Nanobody designs against ribosomal protein eL31

The target is the large ribosomal subunit protein eL31 from a Thermoproteota archaeon, and the binder is a 118-residue nanobody (VHH).

Target sequence: MSVVAKIVREFVFRIGTTVRVKYPRKKRAARTAKLIKERVKRHMKLDEAVKVIMHPELNALIWSRGAENPPRTIKVRAEYDEEEGLVKILPAH

Starting design: QVQLVESGGGLVQAGGSLRLSCAASGSTSSIVAMGWYRQAPGKERELVAAIYRSGRNTYYADSVKGRFTISRDNAKNTVYLQMNSLKPEDTAVYYCAARLRGQYPPYWGQGTQVTVSS

Predicted complex (target, then binder):
């Protein structure tokens, strides 16, 4: 069994204003999560065949203050496994 | 450098089957995924099916799920697209594509025409 290095990128998303202007208050956390997935796929040029996995810790961070108050700025680490066709998105410090 | 050679296209009546083949040659050890795109006249090229090197992840467009099956012969660096229950809307040029590790644009084959008549 061989181990192949994953492609790792870190992003800082400043999305608090976008989410709060465009979406209902009760949907802010869900839309934050969706937007992070969309932006990671766009920035890493991943096609629609790539499966996106949100790490439970990242999801917990987004929802930690309820649906209406997600973090306004969030740093993530995206780990793309080209051979599996999947990207895992984790919180970064 | 990778070359892709498609075969198996043609004319078939609705409800029929075709099997497309794509043989990869050259620096094939760097291939991490292979797949099939199609483009009908006046439409954008769309991803139809893909298979990743691990073999654990396959992808199918919603329009072909349950009718098309992608498979890979690891020893021959060849991928196949079995197309069953063909419909006239499946008419298109089908392109084989190979994605290499760390590289953005995939390599493309020249395309093979599939025409499904009613």
């Amino acid at each position: 069994m061989s181990v192949v290095a994953k492609i790792v990128r870190e992003f800082v998303f400043r999305i608090g204003t976008t989410v709060r202007v465009k979406y209902p208050r009760k949907k802010r956390a869900a839309r934050t999560a969706k937007l992070i997935k969309e932006r990671v796929k766009r920035h890493m040029k991943l096609d629609e065949a790539v499966k996106v996995i949100m790490h439970p810790e990242l999801n917990a961070l987004i929802w930690s203050r309820g649906a209406e108050n997600p973090p306004r700025t969030i740093k993530v680490r995206a780990e793309y496994d080209e051979e599996e066709g999947l990207v895992k998105i984790l919180p970064a410090h | 450098q990778v070359q892709l050679v498609e075969s198996g296209g043609g004319l078939v009546q609705a409800g029929g089957s075709l099997r497309l083949s794509c043989a990869a040659s050259g620096s094939t050890s760097s291939i991490v995924a292979m797949g099939w795109y199609r483009q009908a006249p006046g439409k954008e090229r769309e991803l139809v099916a893909a298979i990743y090197r691990s073999g654990r992840n396959t992808y199918y467009a919603d329009s072909v799920k349950g009718r098309f099956t992608i498979s890979r012969d690891n020893a021959k660096n060849t991928v196949y697209l079995q197309m069953n229950s063909l419909k006239p809307e499946d008419t298109a040029v089908y392109y084989c594509a190979a994605r290499l590790r760390g590289q953005y644009p995939p390599y493309w084959g020249q395309g093979t025409q599939v025409t499904v008549s009613s």

Residues are numbered sequentially along each chain, not by an antibody scheme. All structures and binding changes here are computed, and none has been confirmed by measurement.

The starting design sits on two largely acidic target loops, K45 to V50 and E82 to E84. In the binder's CDR2, Y52 lies against target A49 and E83 to G85, while R53, S54, R56 and N57 make polar contacts along the second loop. CDR1 adds V32 against target E82 and E83, CDR3 reaches those glutamates and K45, and framework L47 rests on target E48. Each design makes substitutions in the best binder so far, called the working design, and is compared with it.

Design 1. R53->K changes a CDR2 arginine that lies against target E83 and forms a salt bridge with it. The substitution is predicted to outperform the starting design and is carried forward. Lysine keeps both contacts and adds a backbone-to-backbone hydrogen bond with E83. The slimmer side chain may let the main chains settle closer while preserving the charge pair.

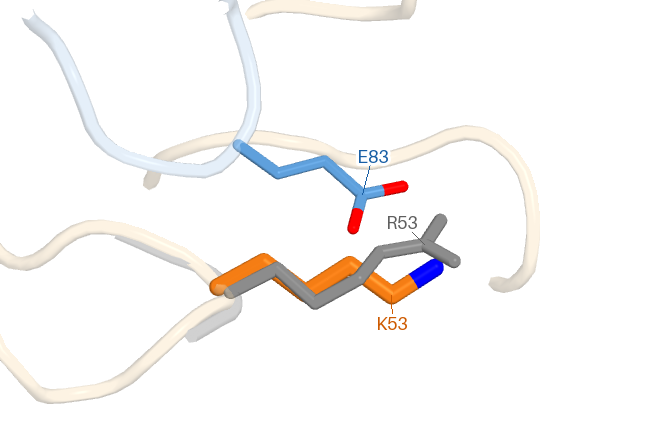
R53->K beside target E83, with the old side chain in gray, the new one in orange and target residues in blue. In every panel, a dashed line is a polar contact in that particular model; the text goes by what most predictions agree on, which may be fewer bonds.

Design 2. T58->E/R99->V replaces a CDR2 threonine whose backbone hydrogen-bonds to target K51, and a CDR3 arginine that grazes target K45, D47 and Y80. With these introduced, predicted affinity falls, and the working design stays. E58 only brushes K51, and V99 has no lasting contact. The lost hydrogen bond or the more negative charge facing an acidic site could be responsible.

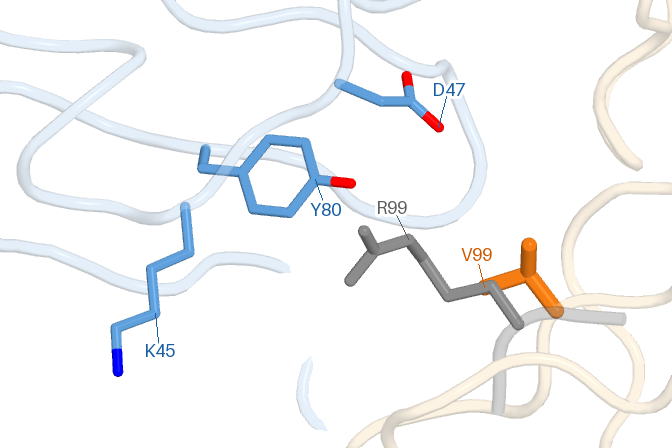
R99->V, with target K45, D47 and Y80.

Design 3. Y52->G/Q103->Y removes the CDR2 ring lying on target A49, E84 and G85, and changes a CDR3 glutamine with no regular contact. Predicted binding is sharply down, and the pair is dropped. No reliable pose emerges, so there are no new contacts to interpret. Losing the ring is a plausible cause, though Y103 may contribute.

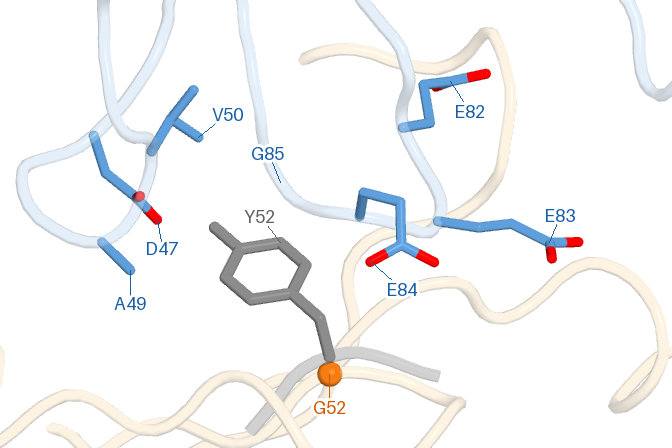
Y52->G, with target D47, A49, V50 and E82 to G85.

Design 4. Y52->G/P106->Y removes the same ring, this time alongside a CDR3 proline that has no settled contact with the target. The result is a predicted decline in binding, and neither is kept. Y106 hydrogen-bonds to target D47, but G52 loses its hold on the target. Binder V32, L47 and K53 each lose a contact too, suggesting that the ring helps seat the wider interface.

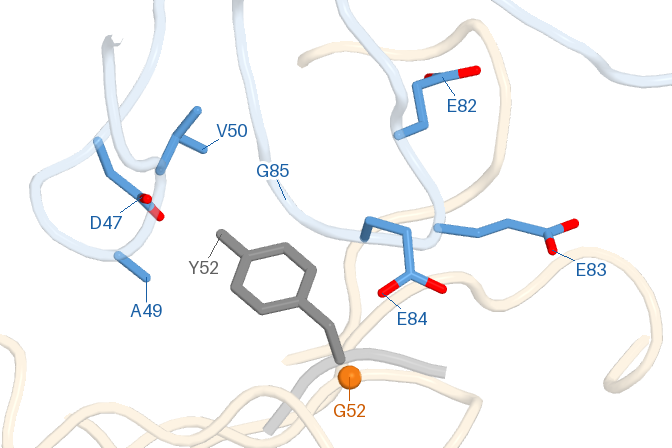
Y52->G, shown against target D47, A49, V50 and E82 to G85.

Design 5. G102->R adds a side chain to a CDR3 glycine whose backbone hydrogen-bonds to target E82. Computed binding is essentially unaltered, so the working design stands. Arginine makes the same backbone bond and no new contact. Positive charge near an acidic loop evidently brings no automatic gain.

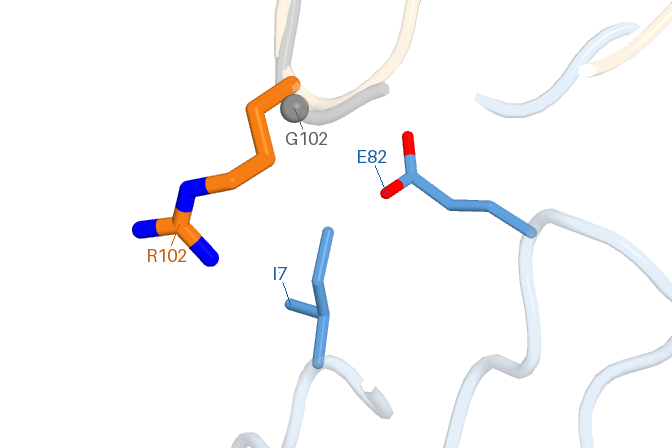
G102->R, with target I7 and E82.

Design 6. A33->L enlarges a CDR1 alanine that makes no consistent target contact. With this substitution the working design is predicted to be outperformed, and L33 is carried forward. Leucine rests against target D47, while binder Y52 gains contact with D47 and V50, and binder R99 with D47. Binder V32 and Y59 let go of target E83 and E48, respectively. The larger side chain probably fills a gap and favors a closer fit against the first loop.

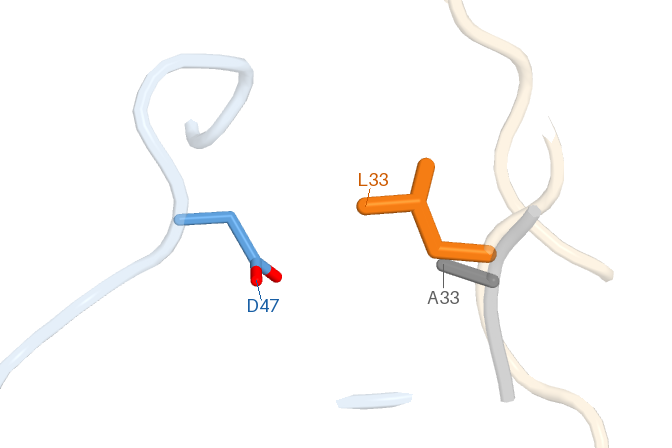
A33->L beside target D47.

Design 7. Y52->F/G102->R takes the hydroxyl off a tyrosine that now hydrogen-bonds to target D47 and lies against D47, A49, V50, E84 and G85. It also replaces the glycine bonded through its backbone to target E82. Predicted affinity rises, and both are kept. F52 leaves D47 but holds the other contacts, and R102 keeps the backbone bond while reaching target I7. Binder S54 gains a hydrogen bond to the backbone of target E83, and binder R101 meets target V4. The hydroxyl appears dispensable. G102->R was neutral alone, which hints at F52 as the cause, but that comparison preceded L33 and does not settle the credit.

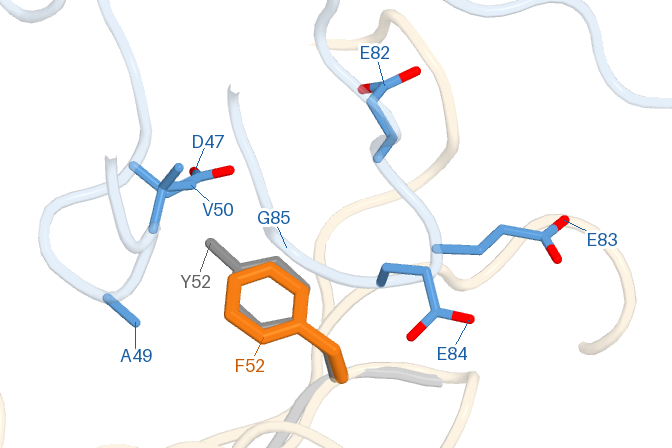
Y52->F, with target D47, A49, V50 and E82 to G85.

Design 8. N57->V/R101->G changes a CDR2 asparagine that hydrogen-bonds to target K51 and the backbone of E84 and G85. The CDR3 arginine touches target V4 and forms a salt bridge with E83. Modelled binding is down, and the working design stays. V57 leans on target E84 and L86, but its side chain cannot hydrogen-bond, and G101 hardly reaches E82. Binder S54 and R99 also lose polar contacts. Either substitution could account for the decline.

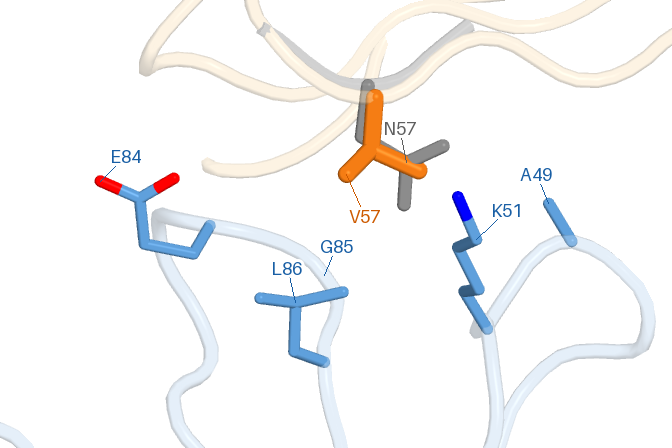
N57->V, with target A49, K51 and E84 to L86.

Design 9. F52->S puts a small polar residue in place of the ring covering target A49, V50, E84 and G85. A decline in binding is predicted, so F52 stays. Serine touches E84 and hydrogen-bonds to its backbone but leaves the other residues, and binder S54 and N57 lose hydrogen bonds. The new polar contact seems a poor exchange for a ring spanning both loops.

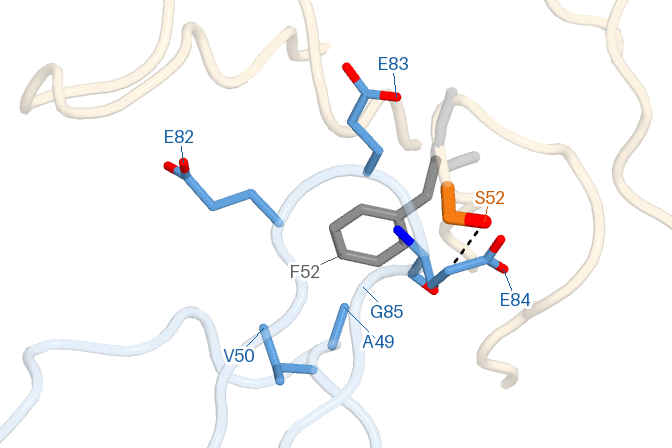
F52->S, with target A49, V50 and E82 to G85.

Design 10. S54->K/P106->Y replaces a CDR2 serine hydrogen-bonded to target E84 and the backbone of E83, along with the proline that has no stable contact. Tighter binding is computed, and the pair enters the working design. K54 keeps the backbone-to-backbone bond and lies along E83 and E84, giving up serine's other hydrogen bonds. Y106 rests on target D47 and hydrogen-bonds to it. CDR3 contacts also shift: Q103 now bonds to the backbone of target M44 and K45, while R99 loses its bonds to target Y80 and E82. Both lysine's charge and tyrosine's reach plausibly suit these acidic loops, but their shares are not separated.

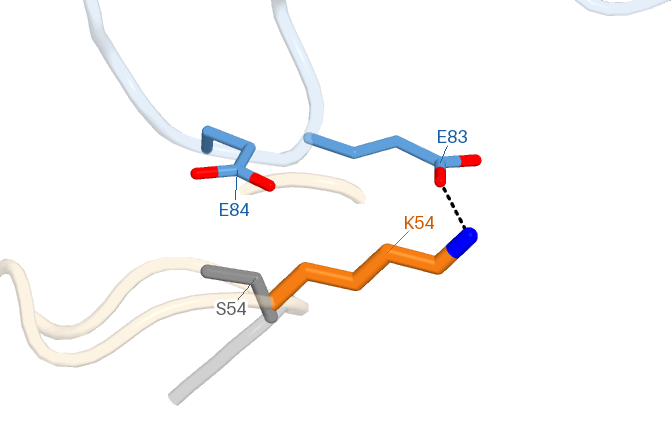
S54->K, with target E83 and E84.

Design 11. S29->D changes a CDR1 serine with no persistent target contact. The working design is predicted to be matched, and it stays. Aspartate makes no contact either, although the backbone bond from binder T58 to target K51 disappears. The added charge is probably too far from the target to matter.

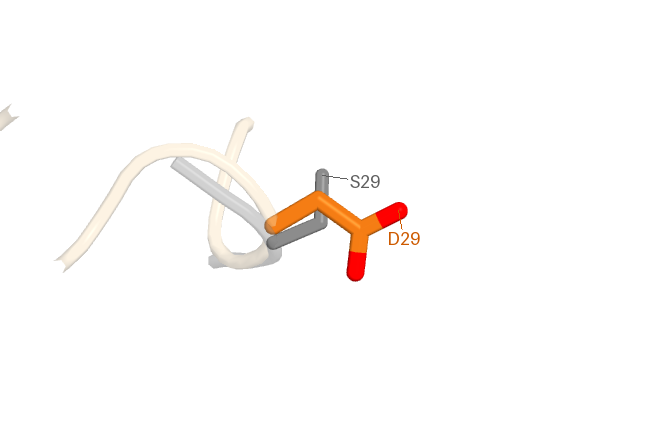
S29->D, with no target residue close enough to be drawn.

Design 12. R102->D reverses the charge of the residue whose backbone bonds to target E82. Predicted affinity falls, and R102 stays. The backbone bond survives, but the new carboxylate sits close to that of E82. Since glycine and arginine were about equal in design 5, repulsion is a likelier explanation than loss of the arginine.

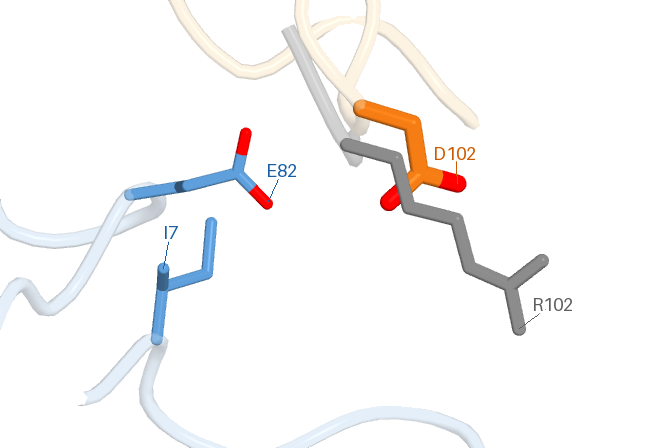
R102->D, with target I7 and E82.

Design 13. N57->D/R99->N changes the asparagine bonded to target K51, E84 and G85, and an arginine now in a salt bridge with target D47. Predicted binding is far down, and both are discarded. The complex has no trustworthy pose. Aspartate cannot donate hydrogen bonds as the amide can, and N99 cannot form a salt bridge, but these explanations remain inferences.

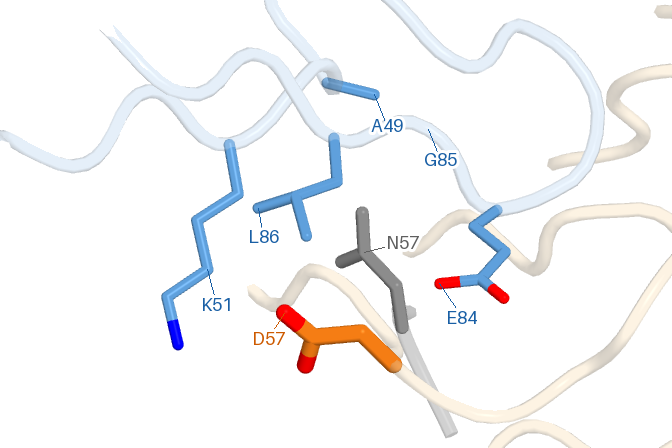
N57->D, with target A49, K51 and E84 to L86.

Design 14. F52->N/K54->H replaces the ring on target A49, V50, E84 and G85, and the lysine lying along target E83 and E84. Binding is expected to decline, so the working design is unchanged. N52 hydrogen-bonds to the backbone of E83 and E84, and H54 bonds to E83, but binder K53 and N57 lose bonds to the target backbone. As with serine, polar contacts at position 52 do not seem to replace the ring, although H54 may share the cost.

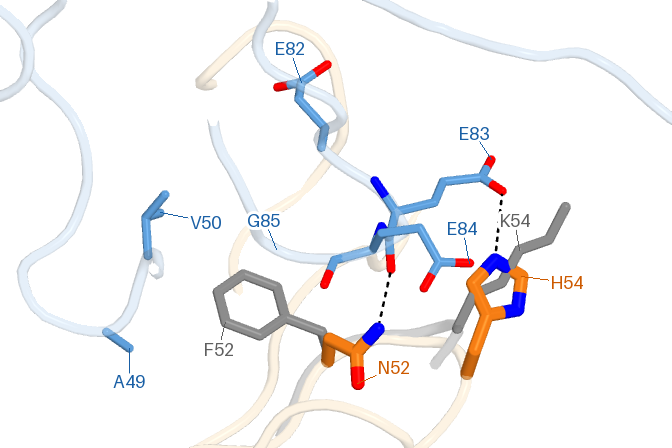
F52->N/K54->H, with target A49, V50 and E82 to G85.

Design 15. F52->G removes the ring from target A49, V50, E84 and G85 with no accompanying substitution. Weaker binding is computed, and F52 stays. Glycine only skims target E83. Binder L33 picks up target A49 and binder Q103 meets target Y80, apparently without making up the loss. This isolates the ring's value, which designs 3 and 4 could only suggest.

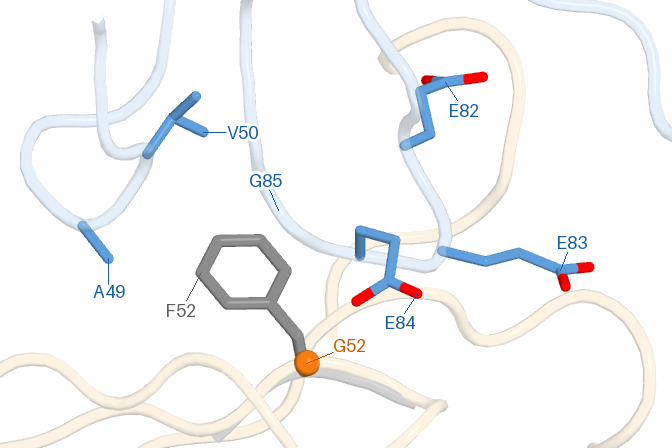
F52->G, with target A49, V50 and E82 to G85.

Design 16. Y59->F changes a CDR2 tyrosine that lies on target E48 and A49 and hydrogen-bonds to E48. The variant is predicted to match the working design and is not taken up. Phenylalanine keeps the packing without the hydrogen bond, so the hydroxyl seems to add little.

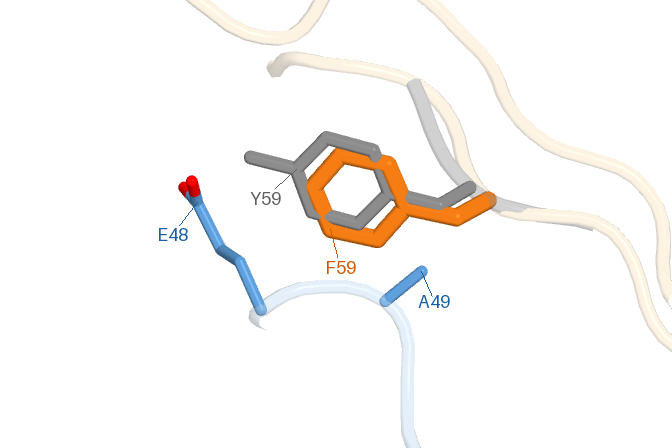
Y59->F, with target E48 and A49.

Design 17. Y106->H shortens the aromatic residue that rests on target D47 and hydrogen-bonds to it. Predicted affinity falls, and Y106 stays. Histidine scarcely reaches D47. Binder Q103 loses its bonds to target M44 and K45, while binder R99 returns to target Y80 and E82. This reverses the shift in design 10, suggesting that tyrosine both grips D47 and positions CDR3.

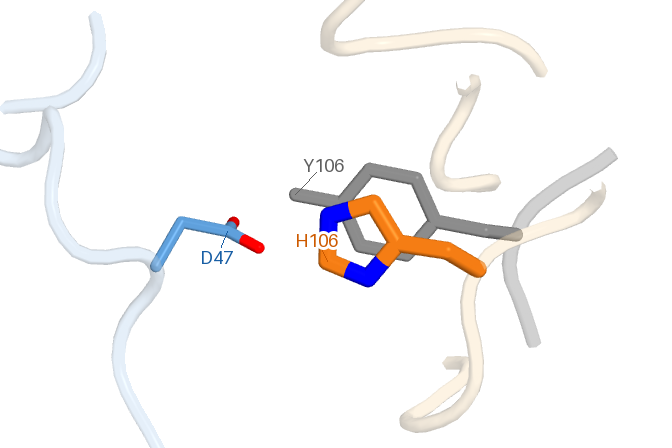
Y106->H beside target D47.

Design 18. Q103->L replaces the glutamine that hydrogen-bonds to the backbone of target M44 and K45 and, through its own backbone, to E82. Modelled binding is about flat, and Q103 stays. Leucine keeps the E82 bond and nestles against target I7 and L46. Nonpolar contact appears to compensate for the lost hydrogen bonds.

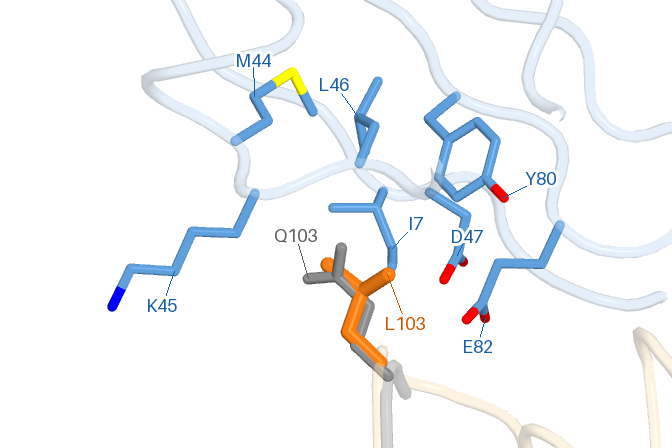
Q103->L, with target I7, M44 to D47, Y80 and E82.

Design 19. L100->F/R101->Y changes a CDR3 leucine that grazes target E82 and the arginine paired with target E83. No clear shift in binding is predicted, so the working design stands. F100 remains marginal, while Y101 lies against target V4 and E83 and hydrogen-bonds to E83. These contacts may offset the salt bridges to E83 lost from binder positions 101 and 53.

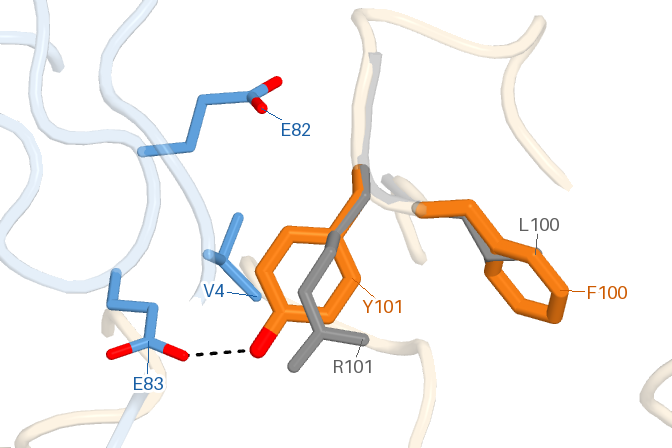
L100->F/R101->Y, with target V4, E82 and E83.

The best overall is design 10, which carries A33->L/Y52->F/R53->K/S54->K/G102->R/P106->Y. It is predicted to bind far better than the starting design, and its interface is modelled with confidence.

Final design: QVQLVESGGGLVQAGGSLRLSCAASGSTSSIVLMGWYRQAPGKERELVAAIFKKGRNTYYADSVKGRFTISRDNAKNTVYLQMNSLKPEDTAVYYCAARLRRQYPYYWGQGTQVTVSS

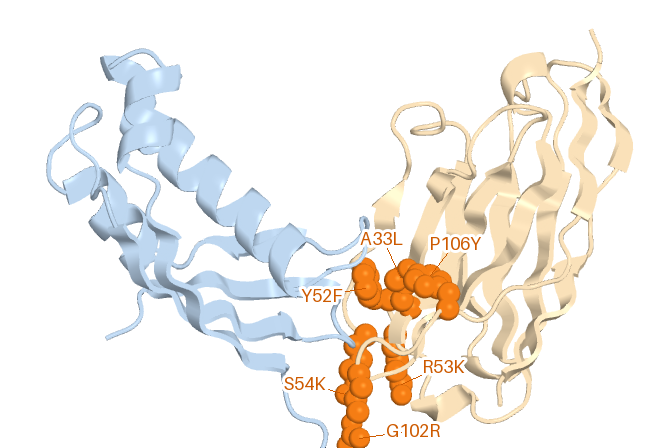
The whole final complex, with the target pale blue, the binder pale orange and the side chains that differ from the start as orange spheres.

The predictions favor a binder that holds both acidic loops at once. The best-supported feature is an aromatic ring at binder position 52, spanning target A49, V50, E84 and G85. Around target D47, they favor leucine over alanine at binder position 33 and tyrosine over histidine at 106. Along target E83 and E84, they favor lysine at binder position 53, with backbone hydrogen bonding beside the charge pair. Binder K54, N57 and R99 are worth retaining, although each was changed only alongside another residue.

There is room for variation at binder positions 29, 59 and 103, and at 100 and 101 when changed together to aromatics. The predictions argue against small or nonaromatic polar residues at 52, even when they add hydrogen bonds, and against an acidic residue at 102, next to target E82.